Engineer: A tyrosine sits beside an arginine in a loop of the target, a CSD domain-containing protein from Candidatus Bathyarchaeota, and our antibody Fv gathers around it.

The target sequence is: MEVRGPLKGTVKRWLTGRGYGFIEPDEGEKEVFVHHSEIGGLYELKEGQRVEFEVQSTYRGPRAVNVKLEE

The starting Fv is: VH: EVKLVESGGGLGQPGGSLRLSCATSGFTFGIVADNWARQPPGKALEWLGFILATKYLTTTEYSASVKGRFTISRDNSQGILYLQMNTLRAEDSATYYCARADEDYSSYWGQGTSVTVSS VL: DVLMTQTPLSLPVSLGDQASISCRFSQSLLDKYDSDFLEWYLQKSGQSPKLLIYKLSNRASGVPDRFSGSGSGTDFTLKISRVEAEDLGVYYCFQTLGFPPTFGGGTKLEIK

Computed backbone of the complex, before any changes:
């Protein structure tokens, strides 16, 4: 399955009760969905947090994968 | 209340072309992907491809059965999804559905438009 | 392509019966912790498909709790605990494990 990246971005929102959130990439794209399973052992990220990630294009839209905290 | 309505189906000839339209309306949170699928009479559903189109990026992916013959496009300003069907074959005869999906597992399907390619 | 087989092709039942429909992959998925590889759809006669189950076992909005999805390894199942008339139609599994995503061959749930 094709992935694009690595890219950098900032966590825009995290929906704690749903276990997912959205990353705003540094490059002009709209927000990209991220599920908690892609952030290692963490269940959630914090709004404003800097991340590095890859983007997988799927039949349901773009999904951030291999998400890592940046400094 | 996302709604999708297919149109443009009808009779085609082998080697010919046909363009299907899917009018989309309603708002969804975040970026969505629009898909085409088909179902020959009395047979299983077949996924054909998707388009993910934003202001800055467009990605399309296709099943092997239609890659190189069919093209998916979307007019974001009008909210219309297209399926350009070239080099038609008898096995392309089917009901064609457009569908919208997102990462929150919303799933919206049109009612379908019928395509018959004469043999 | 990911090889997946749906069985049975036809499933005759009486109303009130339990029904089970299987989707089997050619390779074991025991080491996959992400369940985002299987969905189930229902297509009633004359209608477009509707999503029933996503991520193996999650019911889509408005789907009654008599529908349940489960499975591990190679074998995954949709169960209907008490079949009602509105449940009749053709069921499809839909794999998103690999590209392209593909539907199973379908299972027609029909009255005996």

How should I read the predictions?

Analyst: All structures and outcomes here come from computation, not from experiment. Numbering runs sequentially along each chain. Binder residues are marked VH or VL, and unmarked ones are the target's, like that loop's Tyr59 and Arg60. Each variant is built on and compared with the reference, the best design so far.

Engineer: What does VH Asn35Tyr, in CDR-H1, do?

Analyst: The modelled interface deteriorates. The asparagine hydrogen-bonds to the backbone of Tyr59, and a bulky ring probably cannot reproduce that geometry. The variant has no reliable pose, so its contacts are unknown.

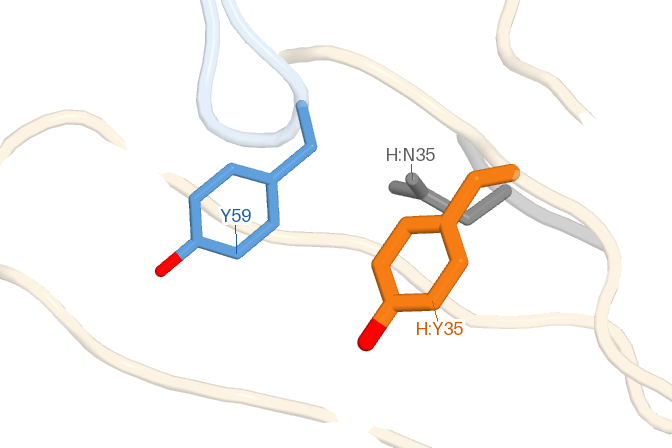
VH Asn35Tyr is overlaid on the earlier pose near Tyr59, with the old side chain gray, the new one orange and target residues blue. In every panel, a dashed line is a polar contact in that particular model; the text goes by what most predictions agree on, which may be fewer bonds.

Engineer: And VH Asn35Gly?

Analyst: It is less likely to bind, by the model, and its placement is uncertain. Glycine has no side chain to make the bond to Tyr59, which suggests that crowding is not the only issue here.

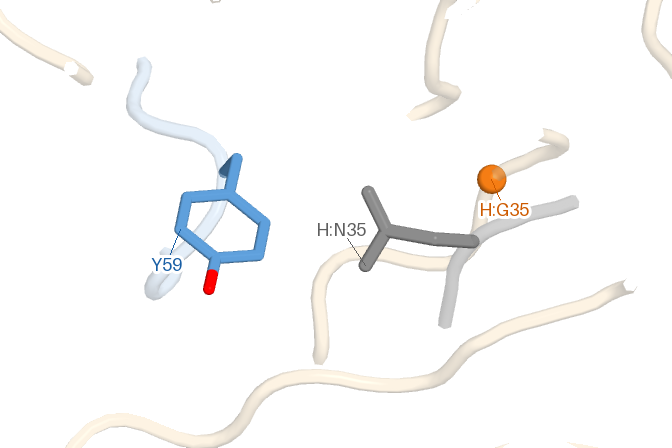
VH Asn35Gly is shown with the target's Tyr59.

Engineer: How about VH Phe50Leu/VL Phe99Tyr, in CDR-H2 and CDR-L3?

Analyst: Together they make the modelled interface deteriorate. VH Phe50 lies against Ser57, Thr58 and Tyr59, while VL Phe99 only grazes Met1. No dependable pose emerges, and this pair alone cannot tell us which mutation matters.

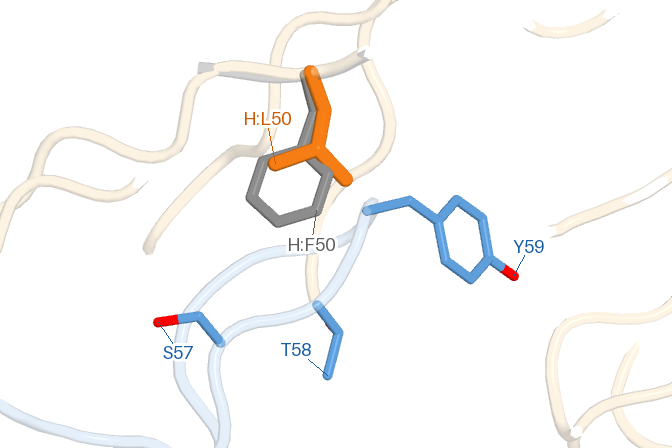
VH Phe50Leu is overlaid on the earlier pose beside Ser57, Thr58 and Tyr59.

Engineer: What happens with VH Tyr105Trp, in CDR-H3?

Analyst: Binding becomes less likely, by the model. The tyrosine rests against Arg60. Tryptophan can also pair with arginine, but its larger ring may not fit here; without a trustworthy pose, that remains a guess.

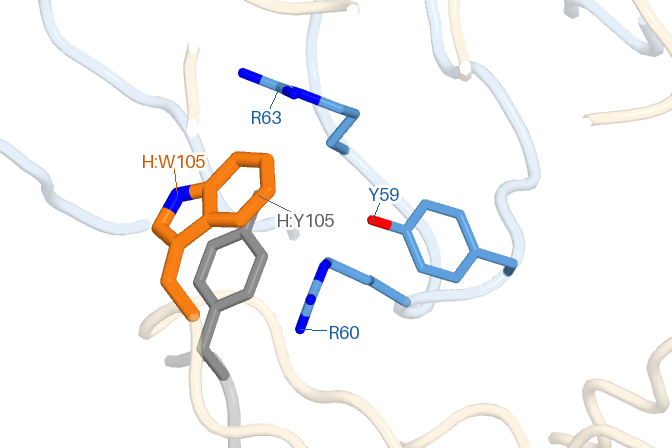
VH Tyr105Trp is shown with Tyr59, Arg60 and Arg63.

Engineer: Take VH Ala33Leu/Asn35Phe, both in CDR-H1.

Analyst: The modelled interface deteriorates, leaving the pose unresolved. The small alanine sits against Tyr59 and Arg60, so leucine might crowd them, and phenylalanine cannot make the asparagine's hydrogen bond. Either could be responsible.

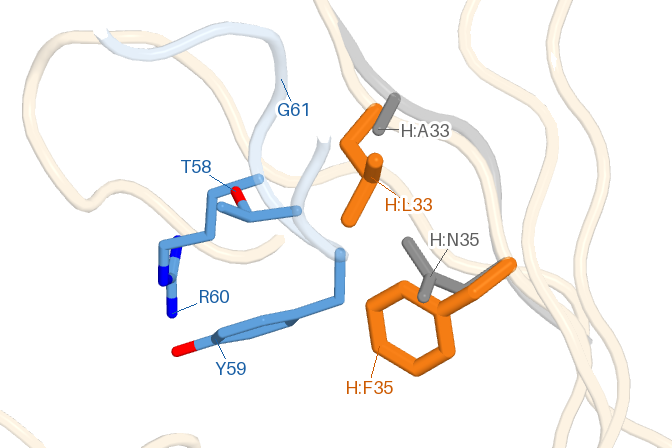
VH Ala33Leu/Asn35Phe is overlaid on the earlier pose along Thr58, Tyr59, Arg60 and Gly61.

Engineer: What about VH Asn35Arg?

Analyst: This variant is less likely to bind, by the model, and finds no convincing placement. Arginine can donate hydrogen bonds, but it is long and charged. Taken together, the replacements suggest that the Tyr59 backbone needs a short polar partner.

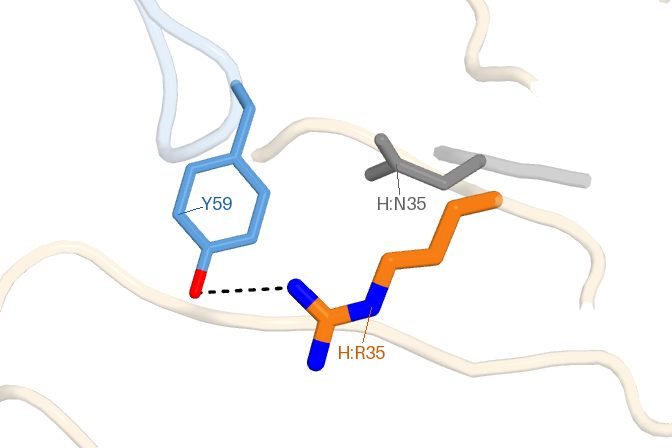
VH Asn35Arg is shown with Tyr59.

Engineer: And VH Asp104Val, in CDR-H3?

Analyst: The modelled interface holds about level, so the starting design remains the reference. The aspartate forms a salt bridge with Arg18 and a hydrogen bond with Tyr20, whereas valine only brushes Tyr20 and Phe22. Those polar bonds apparently add little, perhaps because water competes for them.

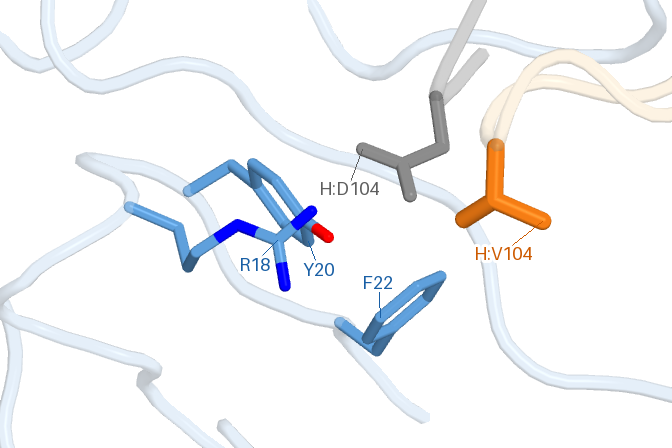
VH Asp104Val is shown with Arg18, Tyr20 and Phe22.

Engineer: What does VH Phe50Leu do by itself?

Analyst: It makes binding less likely, by the model, with no reliable pose, so it could account for the earlier pair's result. Leucine is still hydrophobic but presumably cannot cover Ser57, Thr58 and Tyr59 as a flat ring does.

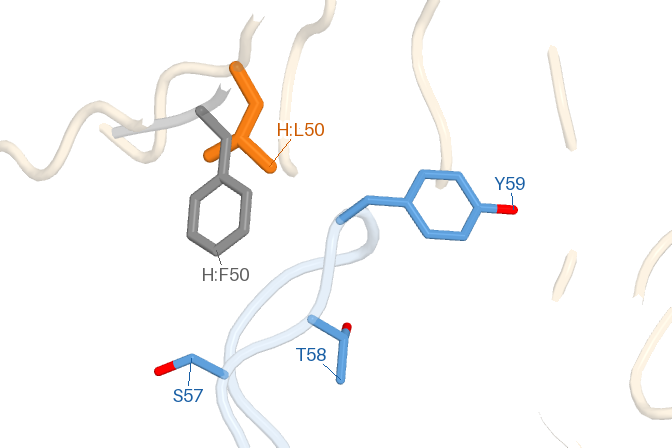
VH Phe50Leu is shown with Ser57, Thr58 and Tyr59.

Engineer: How does VL Lys55Phe, in CDR-L2, fare?

Analyst: The modelled interface improves, and this becomes the reference. Lysine offers a hydrogen bond to His35, while phenylalanine nestles against Tyr20, Phe33 and His35. A ring plausibly suits this aromatic patch on the target's strands better than a flexible charge. Other contacts shift too: VL Phe37 reaches His35, while salt bridges from VL Asp36 to Arg63 and from VL Glu39 to Arg60 drop out.

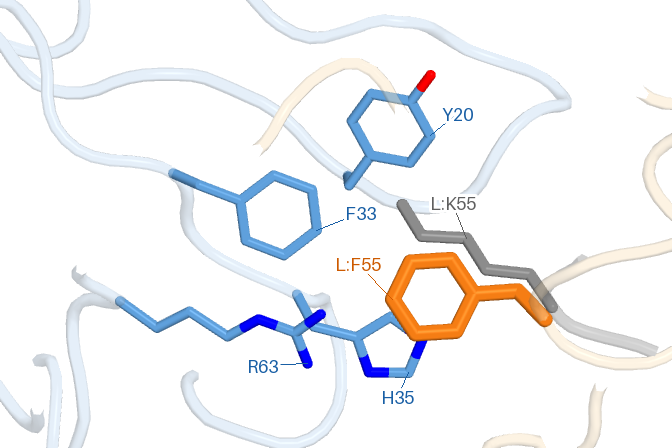
VL Lys55Phe is shown with Tyr20, Phe33, His35 and Arg63, the old binder overlaid on the new pose.

Engineer: And VH Glu103Trp, in CDR-H3?

Analyst: By the model it is more likely to bind, so it joins VL Lys55Phe in the reference. The glutamate lies against Phe33 and Pro62. Tryptophan spreads across Phe22, Phe33, Arg60, Gly61 and Arg63, and hydrogen-bonds to the backbone of Gly61 and Pro62. Its broad ring probably helps by bridging the aromatic patch and the loop.

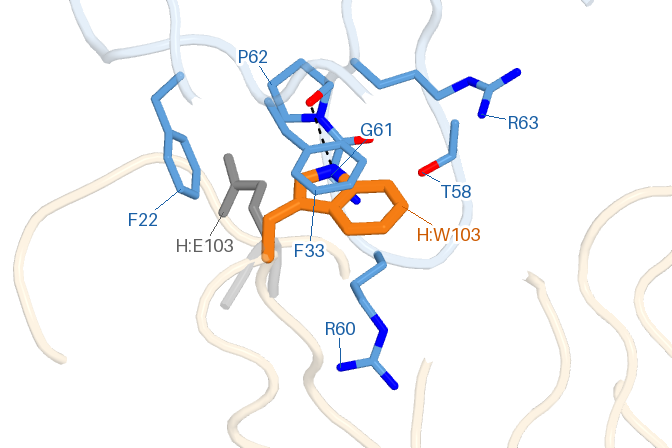
VH Glu103Trp is shown with Phe22, Phe33, Arg60, Gly61, Pro62 and Arg63.

Engineer: What about VH Phe50Ala/Leu57Phe, both in CDR-H2?

Analyst: The modelled interface deteriorates sharply. Alanine keeps no lasting contact where the ring covered Ser57 through Tyr59. VH Phe57 meets Arg4, Val55 and Ser57, where leucine only skimmed Glu2, yet that does not compensate. Losing VH Phe50 is the likelier cause, given the leucine result there, but neither mutation is isolated.

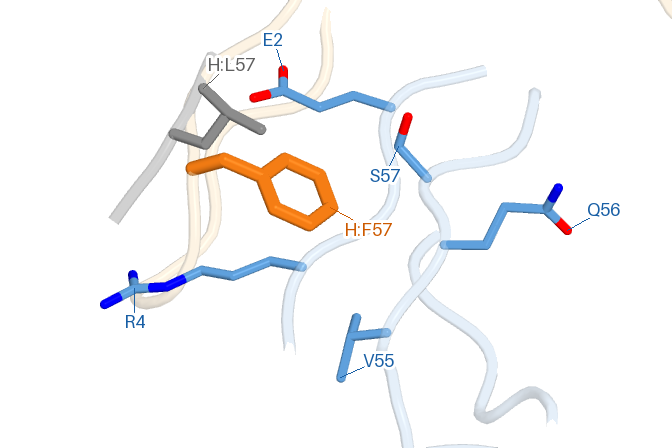
VH Leu57Phe is shown with Glu2, Arg4, Val55, Gln56 and Ser57.

Engineer: Consider VH Ala101Leu, in CDR-H3.

Analyst: It is about as likely to bind, by the model, and the reference stays. Leucine adds Tyr59 to the alanine's contact with Arg60, and VH Ser107 gains a hydrogen bond to Arg60. However, bonds from VH Ile31 and VH Asp102 to Lys30 disappear, so gains and losses may cancel.

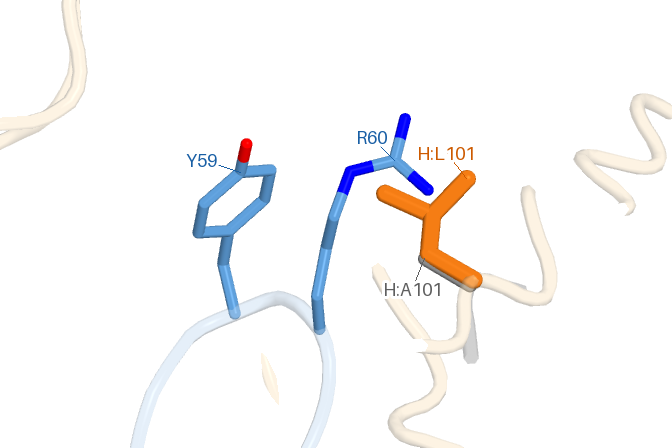
VH Ala101Leu is shown with Tyr59 and Arg60.

Engineer: And VH Thr59Ser, in CDR-H2?

Analyst: The modelled interface hardly changes, so it is not kept. Serine preserves the hydrogen bond to Ser57 but loses the threonine's packing there, suggesting that the methyl group is dispensable.

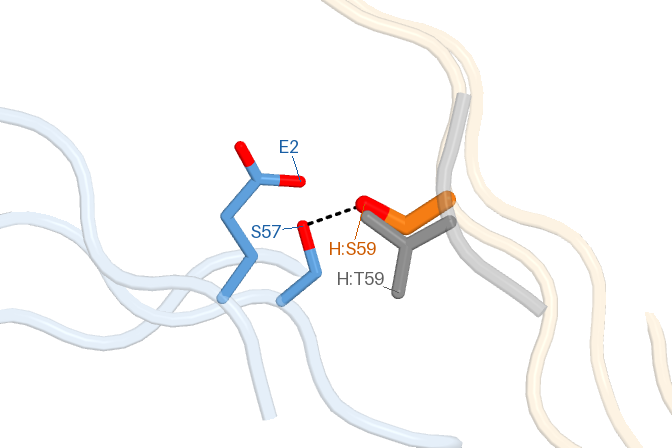
VH Thr59Ser is shown with Glu2 and Ser57.

Engineer: What does VH Phe50Tyr do?

Analyst: It leaves the modelled interface about the same, and the reference stands. The ring still covers Ser57, Thr58 and Tyr59, and tyrosine adds a hydrogen bond to the Ser57 backbone. The ring seems to be what counts.

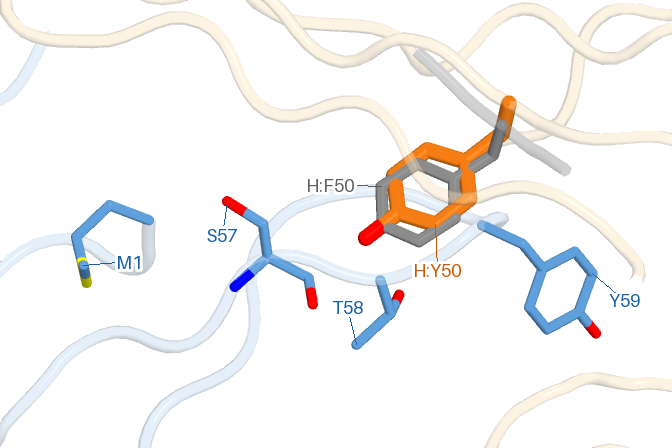
VH Phe50Tyr is shown with Met1, Ser57, Thr58 and Tyr59.

Engineer: How about VL Phe99Val?

Analyst: Binding is neither more nor less likely, by the model, so the phenylalanine stays. It leans on Met1 in this reference, while valine has no persistent contact. The target's N-terminus appears to contribute little.

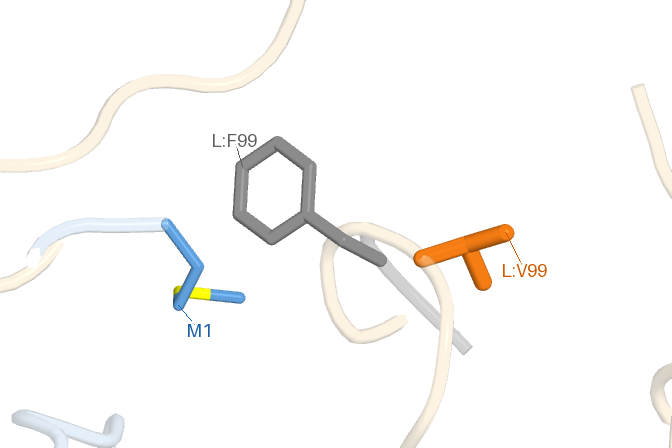
VL Phe99Val is shown with Met1.

Engineer: And VH Phe50Asp/VL Pro101Ile, in CDR-H2 and CDR-L3?

Analyst: That variant is far less likely to bind, by the model. Aspartate scarcely reaches Thr58 and Tyr59, and VH Thr59 loses its bond to Ser57. The isoleucine, like the proline, just grazes Tyr59. Trading a ring for a small charge is the likelier problem, though removing proline could also reshape CDR-L3.

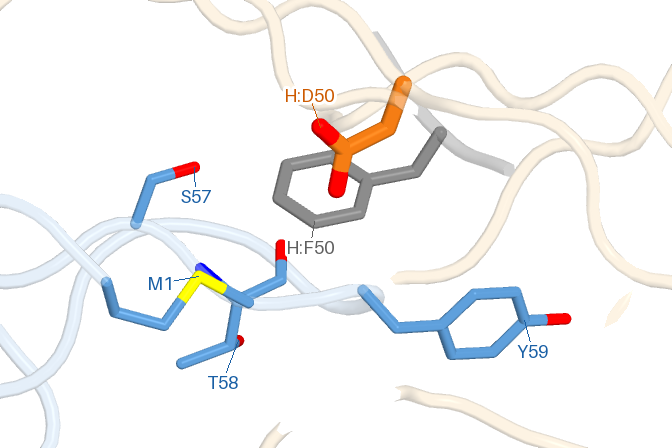
VH Phe50Asp is shown with Met1, Ser57, Thr58 and Tyr59.

Engineer: What about VH Ile31Val/VL Tyr54Gln, in CDR-H1 and the light-chain framework?

Analyst: The modelled interface is essentially unchanged, and neither is carried forward. Valine loses Pro62 but retains contact with Glu29 and Lys30, including the backbone hydrogen bond to Lys30. Glutamine gives up the tyrosine's bond to Arg18 and only brushes Arg60. VH Tyr105 now bonds to Arg18, which may compensate.

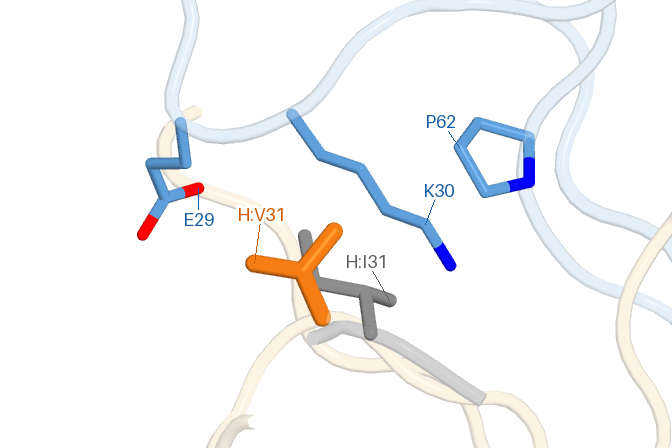
VH Ile31Val is shown with Glu29, Lys30 and Pro62.

Engineer: What happens with VH Ala101Leu/Ser107Asp, both in CDR-H3?

Analyst: The modelled interface improves, making this the reference. Leucine again touches Tyr59 as well as Arg60. The serine has no steady contact, but aspartate forms a salt bridge with Arg60. VH Trp103 gains hydrogen bonds to Thr58 and the Arg60 backbone while leaving Phe22. Since leucine alone makes little difference, the added negative charge probably supplies the gain, though it may need the leucine alongside.

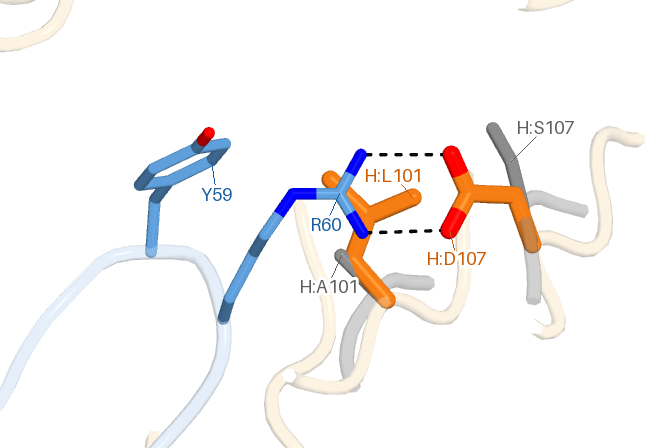
VH Ala101Leu/Ser107Asp is shown with Tyr59 and Arg60.

Engineer: Which design is best overall?

Analyst: That one, carrying VH Ala101Leu/Glu103Trp/Ser107Asp and VL Lys55Phe. By the model it is far more likely to bind than the start, although its predicted interface is only moderately confident.

Its sequence is: VH: EVKLVESGGGLGQPGGSLRLSCATSGFTFGIVADNWARQPPGKALEWLGFILATKYLTTTEYSASVKGRFTISRDNSQGILYLQMNTLRAEDSATYYCARLDWDYSDYWGQGTSVTVSS VL: DVLMTQTPLSLPVSLGDQASISCRFSQSLLDKYDSDFLEWYLQKSGQSPKLLIYFLSNRASGVPDRFSGSGSGTDFTLKISRVEAEDLGVYYCFQTLGFPPTFGGGTKLEIK

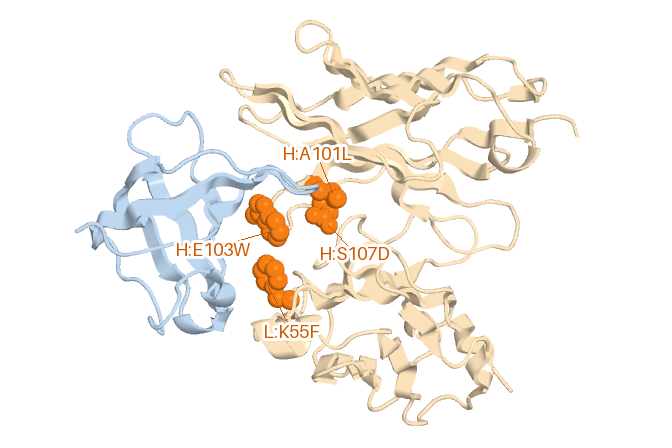
The whole final complex shows the target in pale blue, the binder in pale orange and side chains that differ from the start as orange spheres.

Engineer: So what does this target want from a binder?

Analyst: The predictions favor a close fit around Ser57 through Arg60: asparagine at VH 35 for the Tyr59 backbone, phenylalanine or tyrosine at VH 50, and tyrosine at VH 105. They favor aspartate at VH 107 facing Arg60, with leucine at VH 101. The aromatic patch around Phe33 is best met with rings, phenylalanine at VL 55 and tryptophan at VH 103. Contacts with Met1 and Arg18 appear more negotiable. The predictions argue against replacing VH Asn35, removing the ring at VH 50, or enlarging VH Tyr105 to tryptophan.